# Mutating a nanobody against a LytTr DNA-binding domain-containing protein

The target is a LytTr DNA-binding domain-containing protein from Spirosomataceae.

Target sequence: MTRTKYPESKEILCLQADVNYTIFHLIGGRKMISSSTLKRYVESPNFKSFLQINRGTLVNPNYIRKVISIGNQKHIILNNGQEVLVSRRRLTVLDNLKN

Starting nanobody, numbered sequentially rather than by an antibody scheme: QVQLQESGGGLVQAGGSLRLSCAASERTSSTYTMGWFRQGPGKEREFAAAIFRRGGSTYYADSVKGRFTISRDNDKNTVYLQMNSLKPDDTAVYYCAALRSDFIVIVGIKLDADYWGQGTQVTVSS

Structure prediction before any mutation:
Amino acid sequence: MTRTKYPESKEILCLQADVNYTIFHLIGGRKMISSSTLKRYVESPNFKSFLQINRGTLVNPNYIRKVISIGNQKHIILNNGQEVLVSRRRLTVLDNLKN
Amino acid sequence: QVQLQESGGGLVQAGGSLRLSCAASERTSSTYTMGWFRQGPGKEREFAAAIFRRGGSTYYADSVKGRFTISRDNDKNTVYLQMNSLKPDDTAVYYCAALRSDFIVIVGIKLDADYWGQGTQVTVSS
Repeated sequence: MTRTKYPESKEILCLQADVNYTIFHLIGGRKMISSSTLKRYVESPNFKSFLQINRGTLVNPNYIRKVISIGNQKHIILNNGQEVLVSRRRLTVLDNLKN
Repeated sequence: QVQLQESGGGLVQAGGSLRLSCAASERTSSTYTMGWFRQGPGKEREFAAAIFRRGGSTYYADSVKGRFTISRDNDKNTVYLQMNSLKPDDTAVYYCAALRSDFIVIVGIKLDADYWGQGTQVTVSS
């Protein structure tokens, strides 16, 4: 049996581009690297519920702790403490978050 | 079943260079992502570098980026780690790993690989 390498979406806080790689930030402080670009995952049905908040970041909305405003910019704080800028073009992706 | 054998470790002064080799018992180039991990005295094993099975793209830990280069010679079934500008903190046993995956775990309490080598010691003196 080959090892399963694909994490379940419930384990994923966010996906982050690193040049041509994708970093998977997982619960428990774990990280995985994929040789595929973020675009592959943005276009995947498996990540349809995730929010692309800037060119380089795809976020699991279940792990958004809060949204903060600094001047004209909004930032998402994830449950692991990561702070991620929401690009101006993508502010509307926040409209359906519950609170 | 893949057997991995590291070589090229040794004692080197800070600022020096070493090249590690990892010879595989069979072809790995399109089947396995290859990685180098290291374990310093009293520390847990940590990720250093990887070369992915498809396309040969490479990824490095922040602590070695710009100083270490991973490469692959498919004709020799061998993966190399060129280590330049070595620091005492680079002192560790270096392990080669093979993974049948397009993913590699770089941070976590479970560093999984399908096959591990036995390790080669690198010691960097001040």

All structures and outcomes here are computational predictions, and none has been tested experimentally.

## F52→I and D102→H

The first variant combines F52→I in CDR2 with D102→H in CDR3 and is predicted to be damaging relative to the starting nanobody, which remains the reference. Binder F52 originally rests against target Y21, I33 and S35, while binder D102 forms a backbone hydrogen bond with target S35. The variant cannot be placed reliably on the target. Losing either the aromatic ring or the negative charge could be responsible.

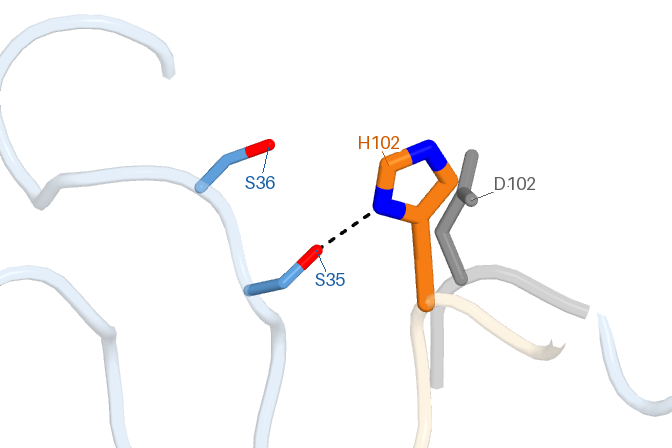
D102→H beside target S35 and S36, with the old side chain in gray, the new one in orange and target residues in blue. The close-ups each come from a single predicted structure, whose polar contacts are dashed; a bond that most other predictions lack is treated as absent in the text.

## F103→L

In CDR3, F103→L gives a predicted gain and becomes the reference. The phenylalanine lies against target Y6, F24, M32 and S34. Leucine keeps these partners and adds target T4, while binder I106 gains contact with target M32. This largely hydrophobic patch evidently does not require an aromatic partner, and a smaller, branched side chain may fit it better.

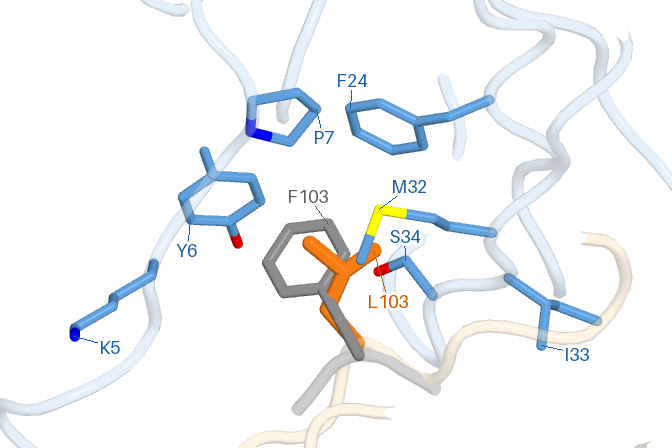
F103→L among target Y6, F24, M32, S34 and their neighbors.

## R53→L

The CDR2 mutation R53→L is predicted to be tolerated, leaving the reference unchanged. Arginine only grazes target M1, and leucine has no consistent partner. With so little contact at stake in this background, exchanging a charged side chain for a hydrophobic one appears to matter little.

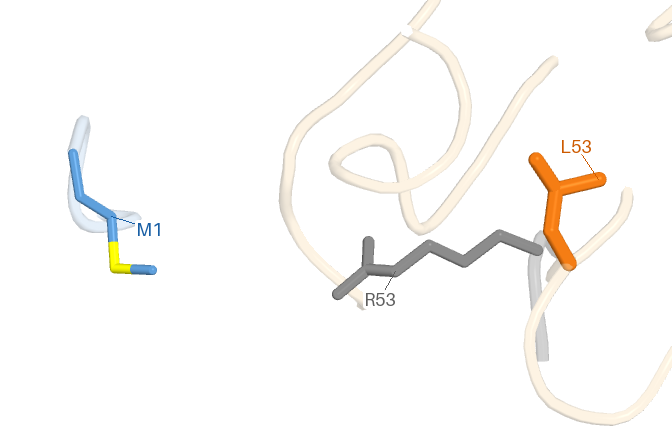
R53→L near target M1.

## F52→H and L103→M

Pairing F52→H in CDR2 with L103→M in CDR3 produces a large predicted loss, and neither is kept. In the reference, binder F52 meets target Y21 and S35, and binder L103 occupies the patch around target Y6, F24 and M32. No dependable bound arrangement emerges for the variant. Histidine is more polar than phenylalanine and methionine more flexible than leucine, so either could disturb the packing, but their effects cannot be separated.

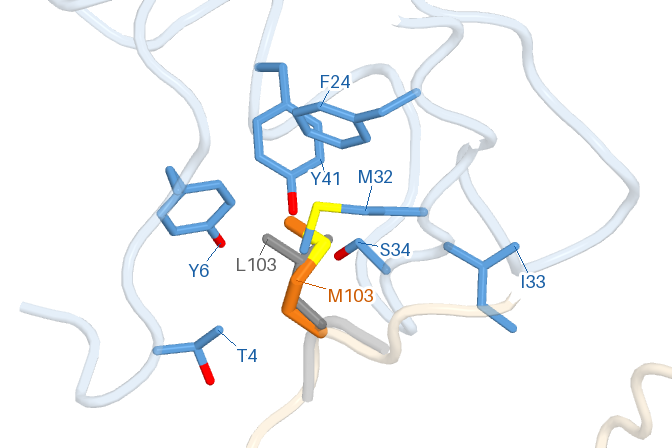
L103→M with surrounding target residues, including T4, Y6, F24 and M32.

## I109→P

I109→P in CDR3 is predicted to be advantageous and joins F103→L in the reference. Isoleucine makes no lasting contact with the target, whereas proline settles against target R30. Proline also restricts backbone rotation, so the benefit may come from the shape of the loop as well as from the new contact.

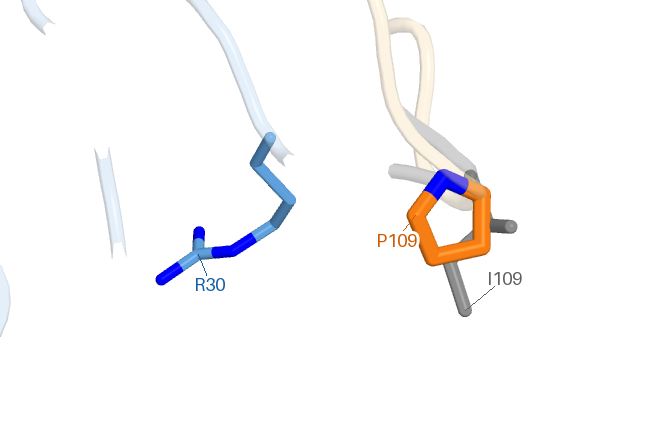
I109→P beside target R30.

## V107→A

The prediction for V107→A in CDR3 is neutral, and the reference keeps valine. Both residues lie against target K31 and form a backbone hydrogen bond with it. Because alanine preserves both interactions, the extra methyl groups of valine seem dispensable.

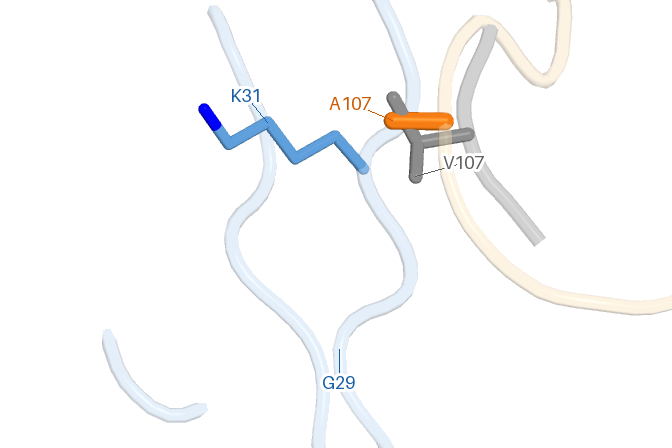
V107→A near target G29 and K31.

## R100→D and V105→Q

Together, the CDR3 mutations R100→D and V105→Q yield a predicted gain, and both enter the reference. Binder R100 has no regular partner, and its replacement only brushes target T2. Glutamine at 105 leans on target M32, as valine does.

More changes appear elsewhere. Binder F52 gains contact with target I33 and S34, and binder D102 gains a hydrogen bond to target T4. Meanwhile binder I106 loses target M32, and binder P109 loses target R30. The altered charge and polarity may reseat the loop, although neither mutation can be credited alone.

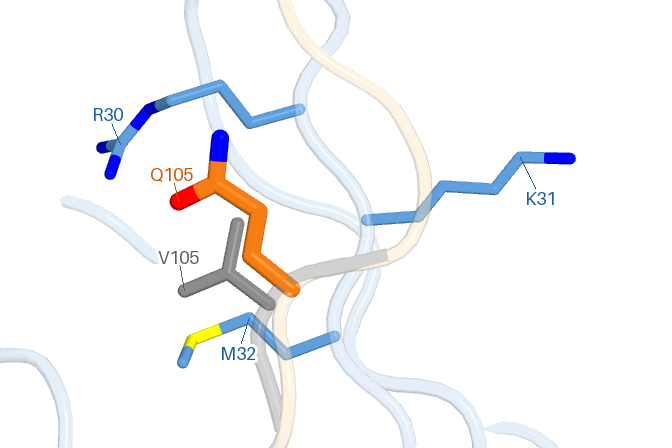
V105→Q alongside target R30, K31 and M32.

## S29→V

S29→V in CDR1 brings neither a predicted gain nor a loss and is not retained. Neither serine nor valine engages the target consistently, which may explain why the polarity of this position matters little. A hydrogen bond appears between binder D100 and target T2 without shifting the outcome.

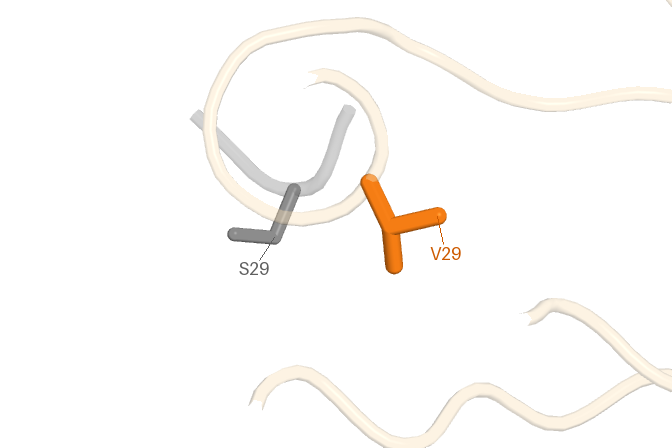
S29→V, with no target residue close enough to be drawn.

## V107→A and K110→D

Combining V107→A with K110→D, both in CDR3, is predicted to be tolerated, and the reference stands. Alanine again preserves the packing and backbone hydrogen bond with target K31. Binder position 110 finds no stable partner as either lysine or aspartate, consistent with the charge reversal having little effect.

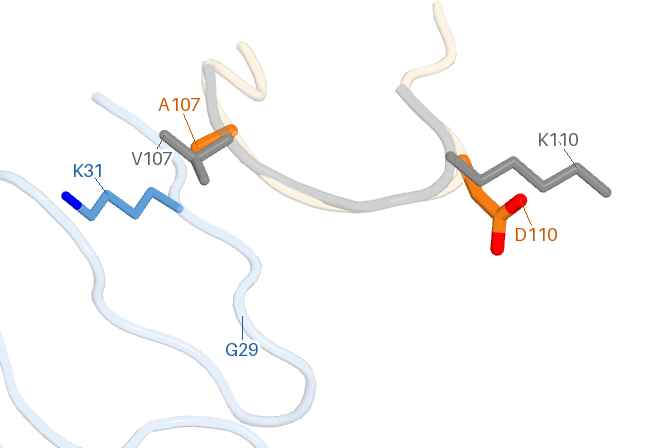
V107→A and K110→D, shown with target G29 and K31.

## L103→G and Q105→D

A predicted loss follows from L103→G with Q105→D, so this CDR3 pair is discarded. Glycine gives up leucine's contacts with target T4, Y6 and F24 and only skims target M32, I33 and S34. Aspartate, shorter than glutamine, hardly reaches target K31 and M32. Hydrogen bonds from binder Y59 to target D18 and from binder D102 to target T4 also disappear.

Emptying the hydrophobic patch is a plausible cause, but glycine's flexibility or the new charge beside target M32 could contribute.

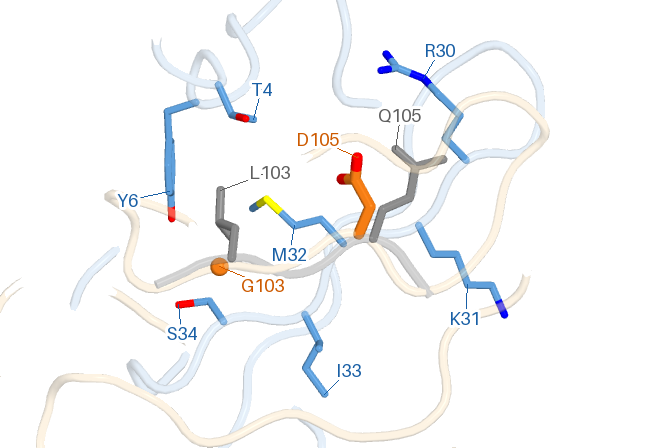
L103→G and Q105→D facing target T4, Y6 and R30 through S34.

## R53→Q and S57→L

The CDR2 variant carrying R53→Q and S57→L is predicted to be neutral and is not carried forward. In the current reference, binder R53 forms a hydrogen bond with target T4, which glutamine does not maintain. Leucine at 57 rests on target Y21, as serine does.

Binder Y59 loses its hydrogen bond to target D18. Binder D102 trades its bonds to target T4 for hydrogen bonds to target Y6 and S36 and a salt bridge with target R40. These new interactions may offset the lost ones.

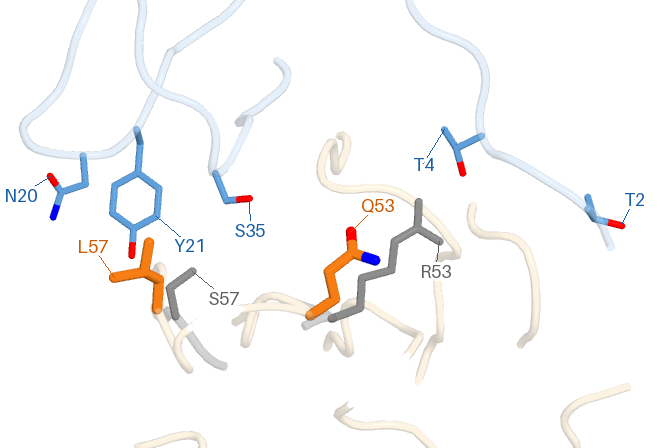
R53→Q and S57→L with target T2, T4, N20, Y21 and S35.

## D102→S

On its own, D102→S in CDR3 is predicted to be damaging, and aspartate stays. Serine preserves the backbone hydrogen bond with target S35 but loses aspartate's packing and hydrogen bonds with target T4. Binder F52 also loses contact with target I33 and S34. The backbone bond therefore seems insufficient by itself, and a short, neutral hydroxyl probably cannot replace the carboxylate as a polar anchor.

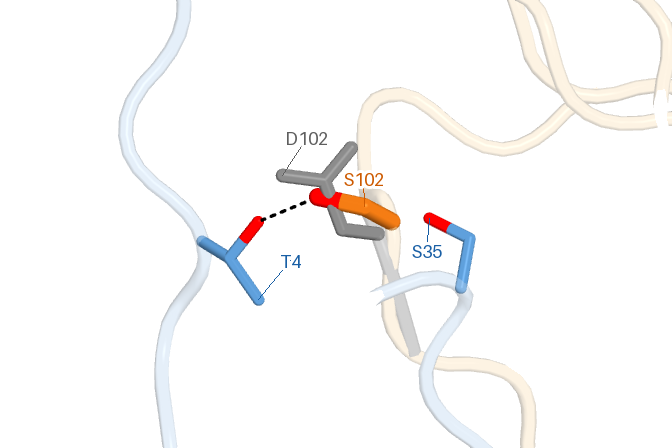
D102→S near target T4 and S35.

## R53→S

Shortening the CDR2 arginine through R53→S results in a predicted loss, so the reference is unchanged. The hydrogen bond to target T4 vanishes, and serine finds no replacement. Binder D102 shifts its bonding from target T4 to target S36 and R40, and binder F52 loses target I33.

The neutral R53→Q and S57→L variant also gives up the bonds to target T4, so their loss cannot be the whole explanation. That variant keeps binder F52 against target I33 and adds a bond to target Y6, which may provide compensation that is missing here.

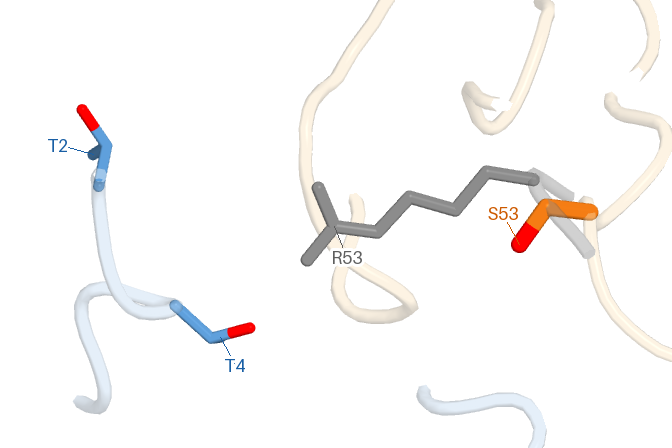
R53→S near target T2 and T4.

## I106→W

I106→W in CDR3 is predicted to be severely damaging and is rejected. Isoleucine lies against target K31 and I33 and forms a backbone hydrogen bond with the former. Tryptophan retains all of this and also reaches target I23, so the contacts do not explain the loss. Its bulky ring may be difficult to accommodate beside the target strand.

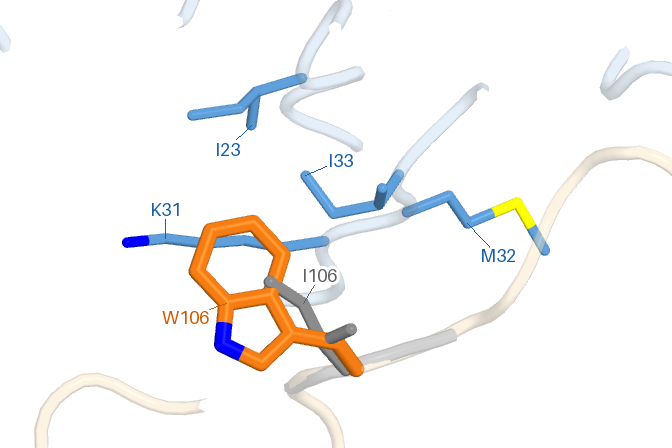
I106→W with target I23, K31, M32 and I33.

## I106→L

Exchanging isomers through I106→L gives a predicted loss, and isoleucine remains. Leucine keeps the interactions with target K31 and I33 and adds target M32. Elsewhere, binder S101 gains contact with target T4, and binder D114 with target R3 and T4. However, binder F52 loses target I33, and binder D102 loses its hydrogen bonds to target T4.

Isoleucine branches at the β-carbon, which favors an extended backbone. Neither leucine nor tryptophan does, so both may support pairing with the target strand less well.

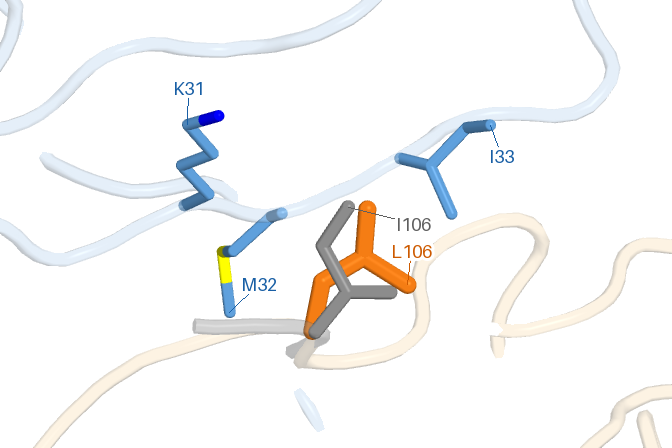
I106→L alongside target K31, M32 and I33.

## Q105→I

The CDR3 mutation Q105→I is predicted to be damaging, and the reference keeps glutamine. Both side chains contact target M32. Binder D102 loses its hydrogen bonds to target T4, while binder S101, P109 and D114 gain contacts with target T4, R30 and R3, respectively.

Isoleucine resembles the original valine, and the return of the target R30 contact suggests a partial return to the earlier loop arrangement. Glutamine may suit this site because it is uncharged and reaches farther than valine, isoleucine or aspartate.

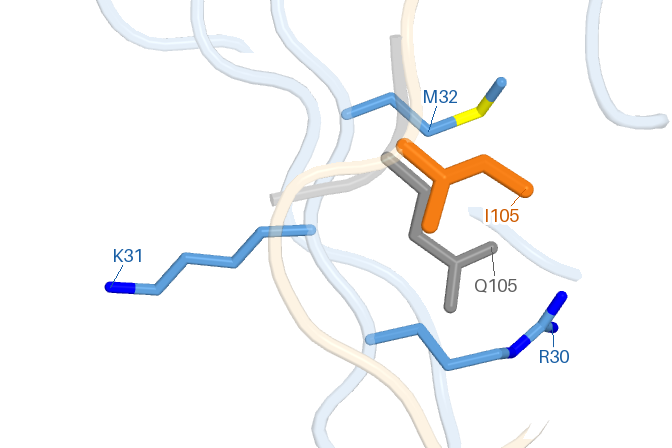
Q105→I alongside target R30, K31 and M32.

## The design with R100→D, F103→L, V105→Q and I109→P

The best design carries these four CDR3 mutations. It represents a large predicted gain over the starting nanobody, although confidence in its modelled interface is only moderate.

Final sequence: QVQLQESGGGLVQAGGSLRLSCAASERTSSTYTMGWFRQGPGKEREFAAAIFRRGGSTYYADSVKGRFTISRDNDKNTVYLQMNSLKPDDTAVYYCAALDSDLIQIVGPKLDADYWGQGTQVTVSS

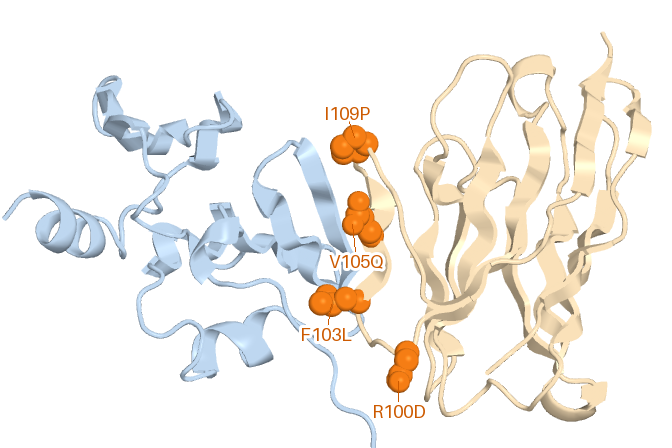
The final complex, with the target in pale blue, the binder in pale orange and side chains that differ from the start as orange spheres.

## What this target wants from a binder

The predictions favor a CDR3 that runs along the target strand, with binder positions 102, 104 and 106–107 forming backbone hydrogen bonds to target S35, I33 and K31, respectively. On this scaffold they prefer aspartate at 102 for polar bonding to target T4, and leucine at 103 for the hydrophobic patch of target Y6, F24 and M32. They also favor a long, neutral glutamine at 105 against target M32 and a β-branched isoleucine at 106. Proline at 109 is advantageous when introduced, though its target contact does not persist.

In CDR2, the favored design keeps aromatic F52 and Y59 against target Y21 and I33, with Y59 also bonding to target D18. Binder S57 and the backbone of binder T58 engage target Y21, and binder R53 bonds to target T4. The case for F52 rests on paired mutations, and binder T58, Y59 and I104 are never varied.

The predictions argue against serine at binder position 53 or 102, isoleucine at 105, and leucine or especially tryptophan at 106, as well as glycine at 103 combined with aspartate at 105. Positions 29, 107 and 110 tolerate the substitutions tried. Added contacts alone do not ensure a predicted gain, so each side chain is best judged by its effect on the whole interface.